The target is a DUF3168 domain-containing protein from Hyphomicrobiales.

Target sequence: MADPVFELQGAIITRLRATPAVTALVPAERIRDIPNATWTNVDYISVGPSNFMPDDYDCVDGGEVMIQFDCWSVTGLATVRAIADALRVATRDWVPALATNRVVSFSHWRTDYIRNPPINQASVRFTAIIDAI

Starting binder sequence: HRMRALIREIREMIEEVEELLAELRELAGDDEETQENFERREHMFKNAKKNFDRLEANEDSDSPEDIFKLVRVEAVAAHLIRRIRRMIAELQ

Structure prediction before any mutation:
Amino acid sequence: MADPVFELQGAIITRLRATPAVTALVPAERIRDIPNATWTNVDYISVGPSNFMPDDYDCVDGGEVMIQFDCWSVTGLATVRAIADALRVATRDWVPALATNRVVSFSHWRTDYIRNPPINQASVRFTAIIDAI
Amino acid sequence: HRMRALIREIREMIEEVEELLAELRELAGDDEETQENFERREHMFKNAKKNFDRLEANEDSDSPEDIFKLVRVEAVAAHLIRRIRRMIAELQ
């Protein structure tokens, strides 16, 4: 079983890069785990904090994942809100197919908007229940 | 039929999750971390309940897709029962 957080992260990135409503706001090359250090005046999406809570009785079975995606915009709060909303819509009613893990449930959990001058941030958190294949 | 039997079983599980969530809420108190953990299970349950209600409203379906969706709801409910029971035990 591969790392369920890493597999889920990749599935979400792939989904977002393939969603026109998202890429119209943030080009696919600016949707990635680690942002380019030169991205100081552009809008982008990066991967934020995550955790995995394994089931307590079996180290080979799944558990719960929380994973955060960060949306960044220097243009303004309205822009970062539009980006975060596009992420939520792109993943609505979607169950990711992972290579070595099975997603039992997946949903947007919470979005927080953060003033972080000179850039605006939206923290988009997803939660999932994972079973090992 | 098969879908109706699953719905009956899952409804019982849904009711158990509701009872467990109520118990967990009483035990969680005002601790911020415990409250966030409760809210996360509540969120997962509300999504599963929404999906269950949609499937229950279409109980005459024998489509493999609808049966598969019910099996997924069952798995979520089973997961929540186990997780919430552990959280309650740890708080006592």

Every structure and every change in binding described here comes from computation, not from measurement.

## Variant 1: Arg86 to His

Arg86, in the binder's third helix, only grazes the target's Asp56. Would swapping the working design, for now the starting binder, for the Arg86 to His variant improve predicted binding? No, it is a lateral change. His86 rests against the target's Tyr57, as the binder's Arg83 now does too, but these contacts with a target loop seem to add little. The mutation is not kept.

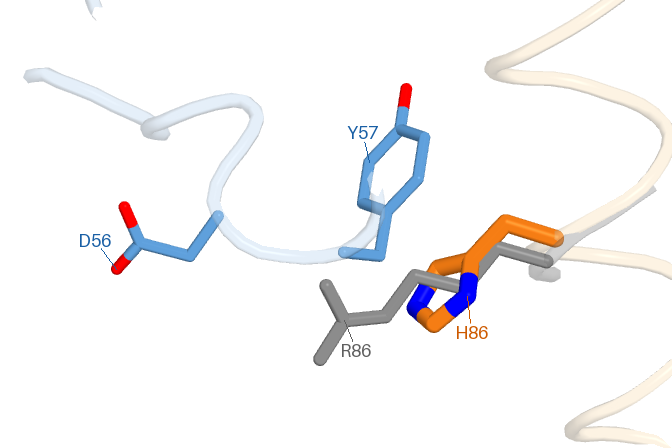
Arg86 to His near the target's Asp56 and Tyr57, with the old side chain in gray, the new one in orange and target residues in blue. Throughout, dashed lines are the polar contacts of just the one model drawn; the discussion ignores those that don't recur across predictions.

## Variant 2: Glu39 to Gln

Glu39, in the binder's second helix, forms a salt bridge with the target's Arg110. How is predicted binding affected by Glu39 to Gln? It isn't, really. The neutral glutamine gives up the bridge and just brushes the target's Trp109, which suggests that this charge pair is dispensable. Glu39 stays.

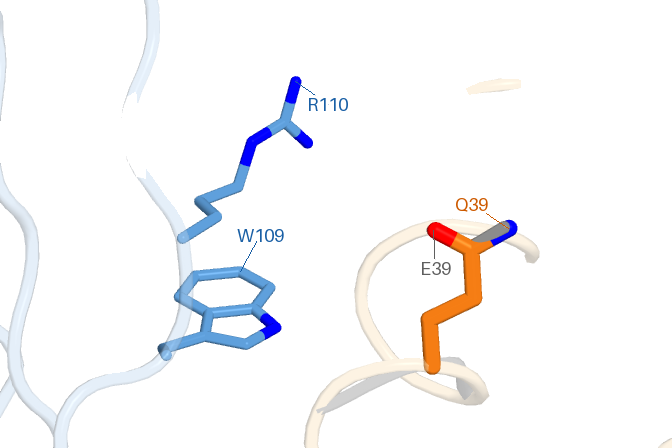
Glu39 to Gln, with the target's Trp109 and Arg110.

## Variant 3: Arg41 to Leu and Met44 to Leu

In the binder's second helix, Arg41 pairs with the target's Glu64, while Met44 lies against Glu64, Thr127 and Ile129 on the target's strands. Which way does predicted affinity move when both become leucine? Sharply downward, and the binder can no longer be placed with confidence. Losing a positive partner for Glu64 is a plausible cause, but this variant cannot separate the two mutations.

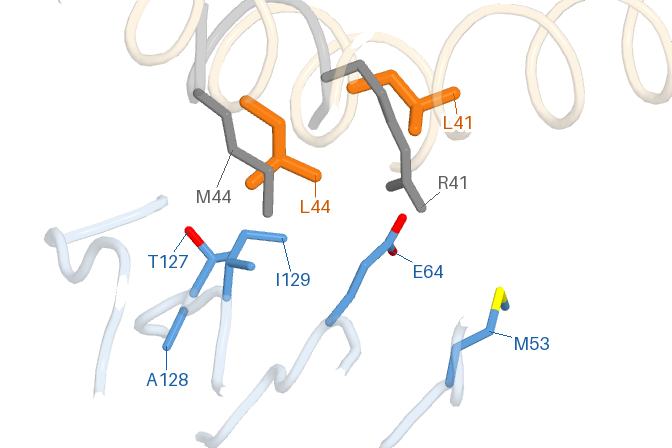
Arg41 to Leu and Met44 to Leu, with the target's Met53, Glu64, Thr127 and Ile129.

## Variant 4: His79 to Asp

His79, in the binder's third helix, hydrogen bonds to the target's Glu64 and presses against both it and Ile129. Is a colleague right to expect weaker binding from His79 to Asp? Yes, the prediction is far weaker, with no reliable binding arrangement. Aspartate removes the ring and brings a negative charge toward Glu64, so lost packing and repulsion may both contribute.

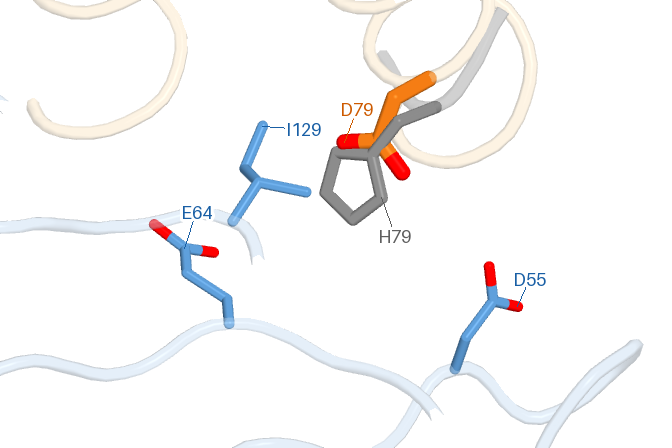
His79 to Asp, with the target's Asp55, Glu64 and Ile129.

## Variant 5: Arg41 to Tyr and Asn47 to Tyr

The binder's Arg41 bridges to the target's Glu64, and Asn47, further along the second helix, hydrogen bonds to the target's Ser107. Would tyrosine at both positions improve on the working design? No, it is a predicted setback. Tyr41 touches Glu64 without balancing its charge, and Tyr47 skims the target's Asp93, Ser105 and Phe106. The binder's Arg40 also loses its hydrogen bond to the target's Thr127. The rings appear to be poor replacements for the polar contacts, though either mutation could be responsible.

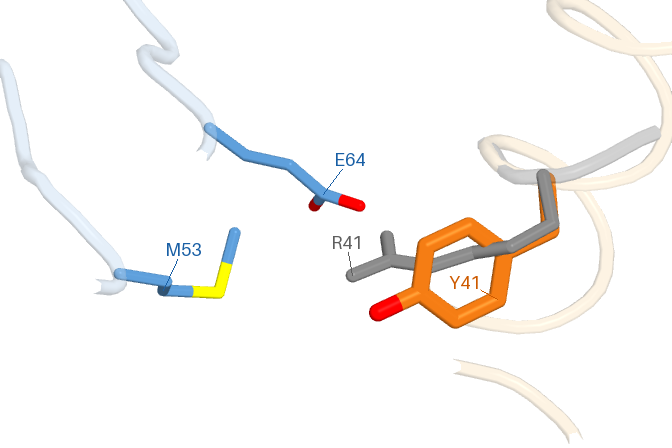
Arg41 to Tyr, with the target's Met53 and Glu64.

## Variant 6: Arg40 to Asn

Arg40, in the binder's second helix, makes a salt bridge to the target's Glu64, lies along Met66 and hydrogen bonds to Thr127. What does Arg40 to Asn do to modelled binding? It weakens it. Asn40 leans on the target's Trp109 instead, and the binder's Glu39 loses its bridge to the target's Arg110. Asparagine probably lacks both the reach and the charge that this site calls for.

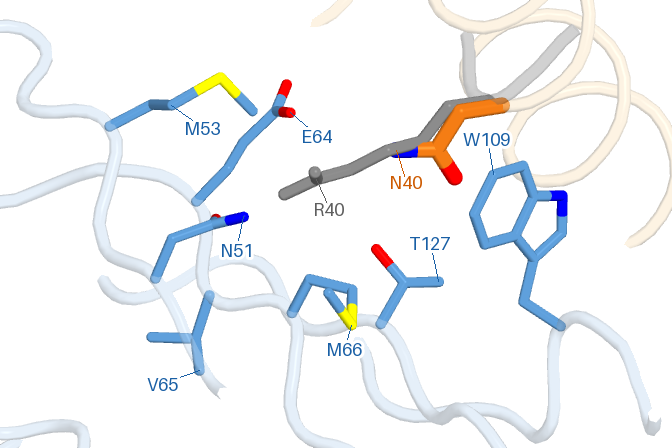
Arg40 to Asn, with target residues including Glu64, Met66, Trp109 and Thr127.

## Variant 7: Arg83 to Tyr

Arg83, in the binder's third helix, forms salt bridges with the target's Asp55 and Glu64, hydrogen bonds to the backbone of Met53 and Pro54, and rests on Met53. Where does computed affinity go with Arg83 to Tyr? Steeply downward, leaving the binder's position uncertain. A rigid, neutral ring is unlikely to replace a flexible side chain that offers both positive charge and hydrogen bond donors.

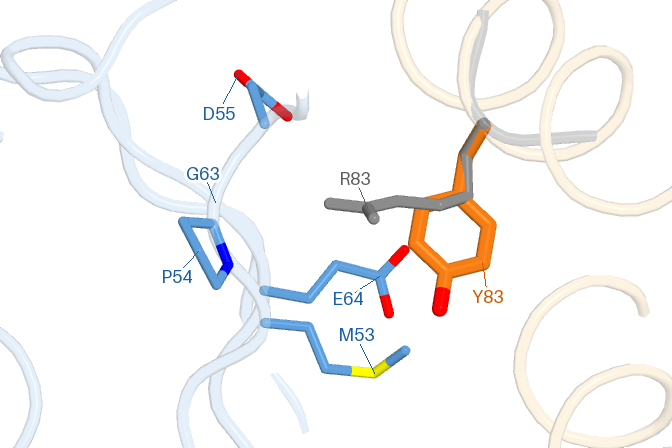
Arg83 to Tyr, laid onto the earlier design's pose, with the target's Met53, Pro54, Asp55 and Glu64.

## Variant 8: Arg83 to Leu

Besides its polar contacts, the binder's Arg83 has a hydrophobic neighbor in the target's Met53. Is it true that Arg83 to Leu is predicted to bind more poorly than the working design? Yes, much more poorly, and no dependable complex emerges. Leucine might suit Met53, but it offers nothing to the nearby acids or backbone oxygens.

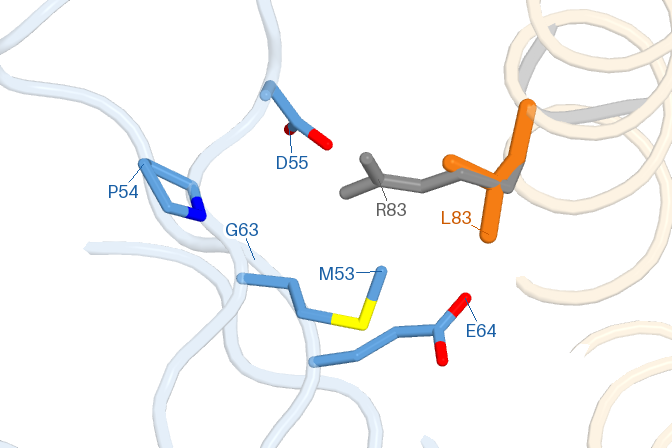
Arg83 to Leu, superimposed on the earlier design's pose, with the target's Met53, Pro54, Asp55 and Glu64.

## Variant 9: Arg40 to Glu

This mutation reverses the charge of the binder's Arg40, which contacts the target's Glu64, Met66 and Thr127. Would Arg40 to Glu make a better binder? No, it is a large predicted setback, without a trustworthy fit to the target. Glutamate fares worse than neutral asparagine did, as expected if an attraction to Glu64 has turned into repulsion.

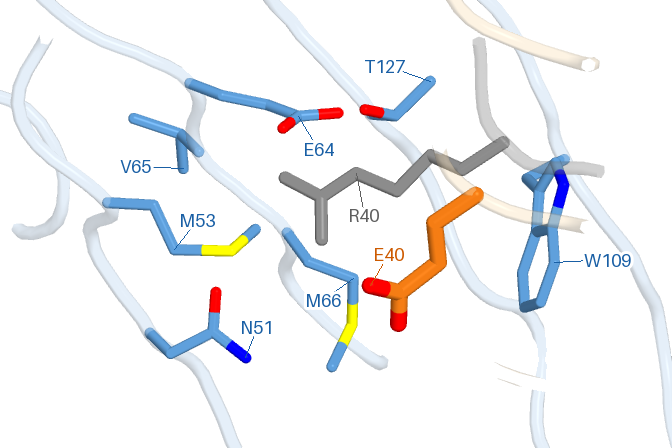
Arg40 to Glu, with target residues including Asn51, Glu64, Met66 and Thr127.

## Variant 10: Arg83 to Met

Methionine keeps much of the length and flexibility of the binder's Arg83, which reaches the target's Met53, Pro54, Asp55 and Glu64. How is predicted binding affected by Arg83 to Met? Very negatively, and the binder again finds no convincing placement. Taken with tyrosine and leucine, this suggests that the working design depends on arginine's charged, hydrogen-bonding tip.

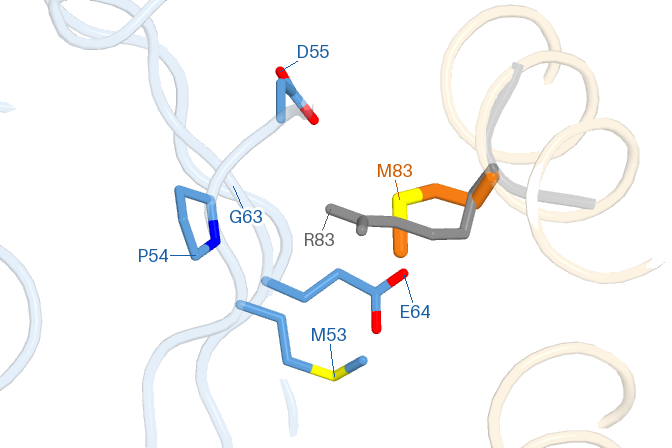
Arg83 to Met, overlaid on the earlier design's pose, with the target's Met53, Pro54, Asp55 and Glu64.

## Variant 11: Arg72 to Trp

Arg72, in the binder's third helix, lies across the target's Val95 and Val104. In which direction does predicted affinity move with Arg72 to Trp? Downward. Tryptophan touches the same valines, so the contacts do not explain the loss. A hydrophobic patch on the target does not guarantee that a larger hydrophobic side chain will help.

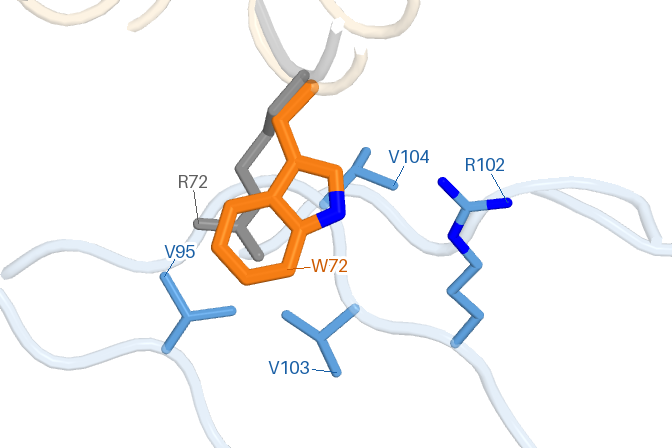
Arg72 to Trp, with the target's Val95, Arg102, Val103 and Val104.

## Variant 12: Met44 to Arg

The binder's Met44 nestles against the target's Glu64, Thr127 and Ile129. A colleague expects Met44 to Arg to weaken binding; does the prediction agree? Yes, and by a wide margin, with no credible docked arrangement. Although Glu64 is close, the likely problem is forcing a long, charged group against Thr127 and Ile129, where it would have to shed water.

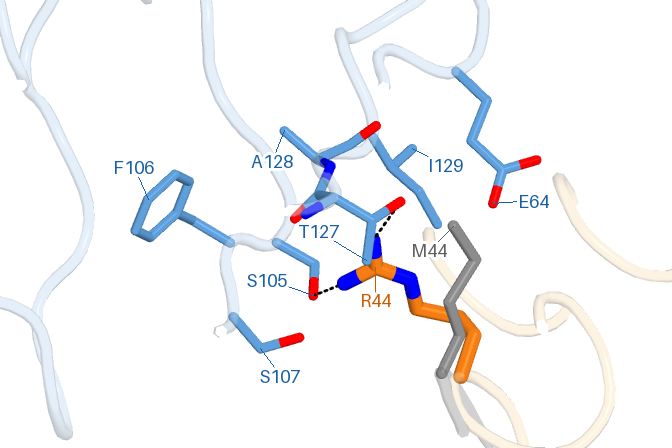
Met44 to Arg, with target residues including Glu64, Ser107, Thr127 and Ile129.

## Variant 13: Arg82 to Leu and Arg86 to Ala

In the binder's third helix, Arg82 leans on the target's Tyr57 and Arg86 lightly meets Asp56. Would replacing them with leucine and alanine, respectively, improve the working design? No, predicted binding suffers. Leu82 still meets Tyr57, while Ala86 makes no lasting contact. Removing positive charge beside an acidic loop may be the cost, though neither mutation can be blamed individually.

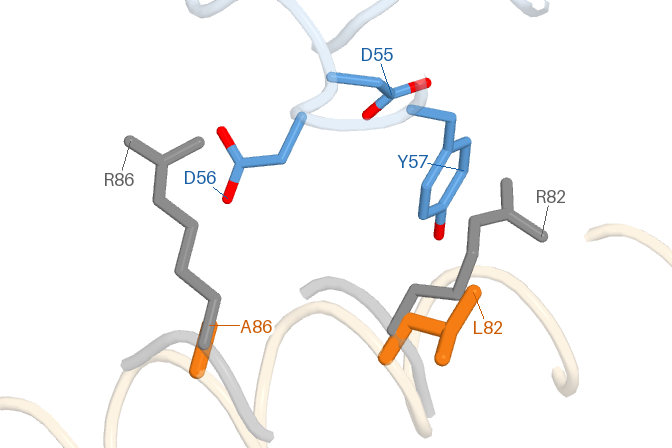
Arg82 to Leu and Arg86 to Ala, with the target's Asp55, Asp56 and Tyr57.

## Variant 14: His43 to Gln

His43, in the binder's second helix, hydrogen bonds to the target's Ser107 and the backbone of His108, and sits against Trp109. How does modelled binding respond to His43 to Gln? It hardly changes. Gln43 keeps the Trp109 contact but not the hydrogen bonds, so those bonds may contribute little. His43 remains in the working design.

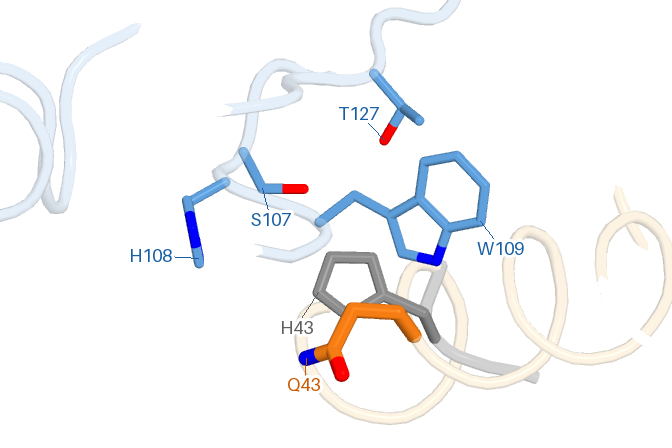
His43 to Gln, with the target's Ser107, His108, Trp109 and Thr127.

## Variant 15: His79 to Tyr

The binder's His79 touches the target's Ile129 and Glu64 and hydrogen bonds to the latter. Which way does predicted affinity move with His79 to Tyr? Upward, and this becomes the working design. Tyr79 preserves those interactions and extends to the target's Asp55. Around it, the binder's Arg82 gains a salt bridge to Asp55, and Arg40 shifts its hydrogen bond from the target's Thr127 to Asn51. The binder's Asn47 and Arg83 lose their hydrogen bonds to the target's Ser107 and Met53 backbone, respectively. The larger ring probably fills the site better while still offering a donor to Glu64.

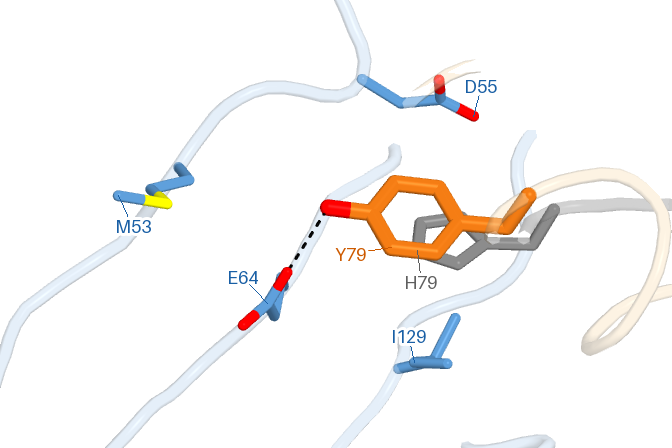
His79 to Tyr, with the target's Met53, Asp55, Glu64 and Ile129.

## Variant 16: Arg83 to Met beside Tyr79

With Tyr79 in place, the binder's Arg83 rests on the target's Met53 and hydrogen bonds to the Pro54 backbone. Is a colleague right that Arg83 to Met should bind more poorly in this setting? Yes, the prediction is weaker. Met83 keeps the Met53 contact but cannot donate the hydrogen bond. The penalty is milder than before, perhaps because Tyr79 makes the interface less reliant on position 83. Arginine stays.

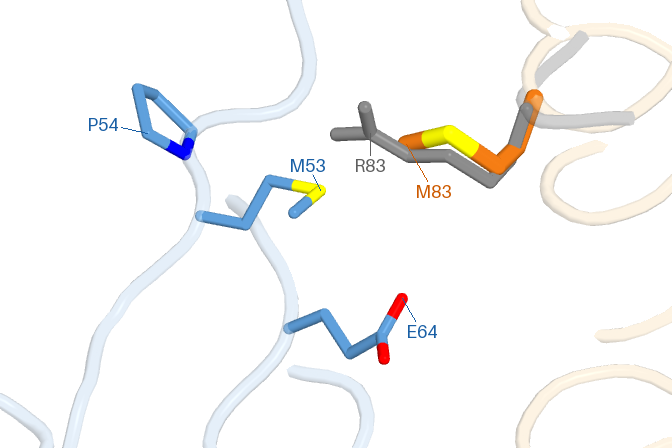
Arg83 to Met, with the target's Met53, Pro54 and Glu64.

## Variant 17: Met44 to Leu and Asn47 to Phe

The binder's Met44 contacts the target's Glu64, Thr127 and Ile129, while Asn47 now only skirts Ser105, Phe106 and Ser107. Would Met44 to Leu with Asn47 to Phe improve on the working design? Yes, it is a predicted improvement, and both mutations carry forward. Leu44 keeps methionine's partners, and Phe47 settles against Ser107. Covering more of the target's strands with nonpolar side chains may help, but the credit cannot be divided. Since Leu44 is acceptable here, Arg41 to Leu looks the likelier culprit in variant 3, although the backgrounds differ.

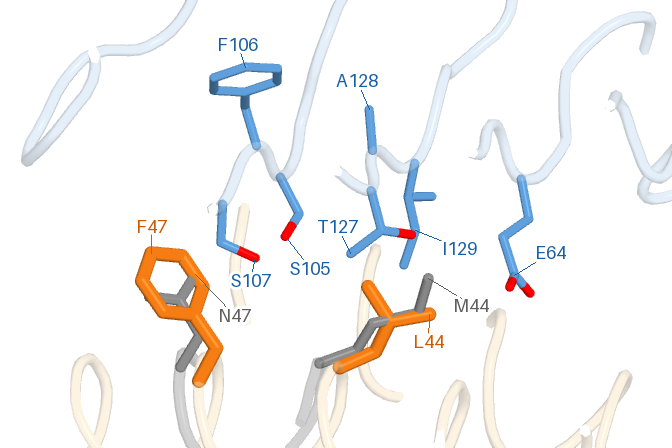
Met44 to Leu and Asn47 to Phe, with target residues including Glu64, Ser107, Thr127 and Ile129.

## Variant 18: Tyr79 to His

The binder's Tyr79 lies against the target's Asp55, Glu64 and Ile129 and hydrogen bonds to Glu64. How is predicted binding affected by a return to histidine? Negatively, by a large margin, so Tyr79 stays. His79 hydrogen bonds to both acids and still meets Ile129, and the binder's Arg83 regains a salt bridge to Asp55. These contacts do not account for so large a drop, but tyrosine's broader surface may matter more than added polar bonds.

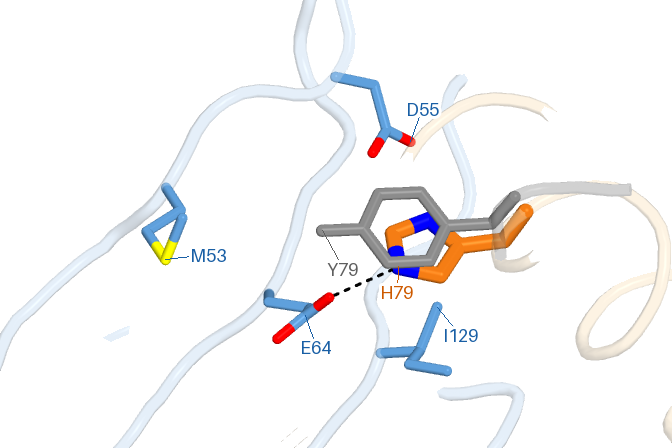
Tyr79 to His, with the target's Met53, Asp55, Glu64 and Ile129.

## Variant 19: Val76 to Ala

Val76, in the binder's third helix, presses on the target's Val104 and Ile129. Where does computed affinity go with Val76 to Ala? Upward, and the mutation is kept. Ala76 makes only slight contact with those residues, while the binder's Phe47 now reaches the target's Phe106. The smaller side chain may leave room for its neighbors to settle more closely.

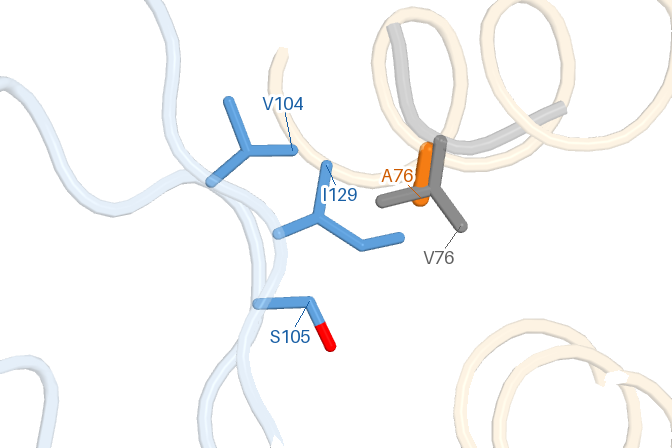
Val76 to Ala, with the target's Val104, Ser105 and Ile129.

## The resulting design

The best design overall is variant 19, carrying Met44 to Leu, Asn47 to Phe, Val76 to Ala and His79 to Tyr. It is predicted to bind far better than the starting binder, with a confidently modelled interface.

Final binder sequence: HRMRALIREIREMIEEVEELLAELRELAGDDEETQENFERREHLFKFAKKNFDRLEANEDSDSPEDIFKLVRVEAAAAYLIRRIRRMIAELQ

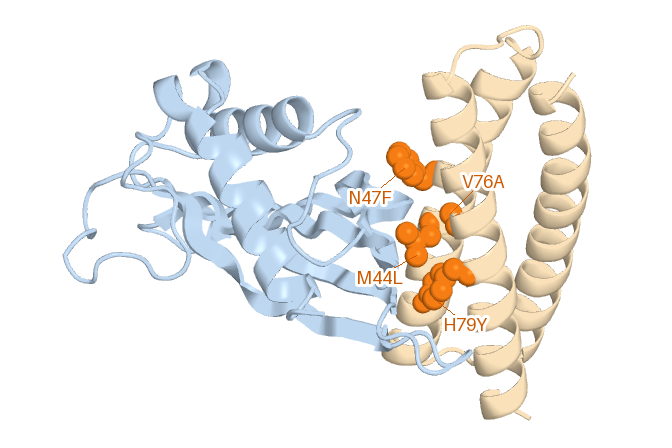
The whole final complex, with the target in pale blue, the binder in pale orange and side chains that differ from the start as orange spheres.

## What this target wants

The predictions favor a binder whose second and third helices surround the target's Glu64 with positive charges and hydrogen bond donors. On the binder, that means arginine at 40, probably also at 41, and tyrosine at 79, which also covers the target's Asp55 and Ile129. Arginine is preferred at 83, beside the target's Met53, and keeping the arginines at 82 and 86 near the acidic loop appears better than removing both.

Over the target's strands, the predictions favor nonpolar side chains of suitable size: leucine at binder position 44 against Thr127 and Ile129, together with phenylalanine at 47 against Phe106 and Ser107, and a small alanine at 76. Positions 39 and 43 tolerate glutamine, and 86 tolerates histidine, without predicted gain.

The changes to avoid, by these predictions, are an acid at binder position 40 or 79, a short neutral side chain at 40, arginine at 44, tryptophan at 72, and an uncharged replacement for Arg83.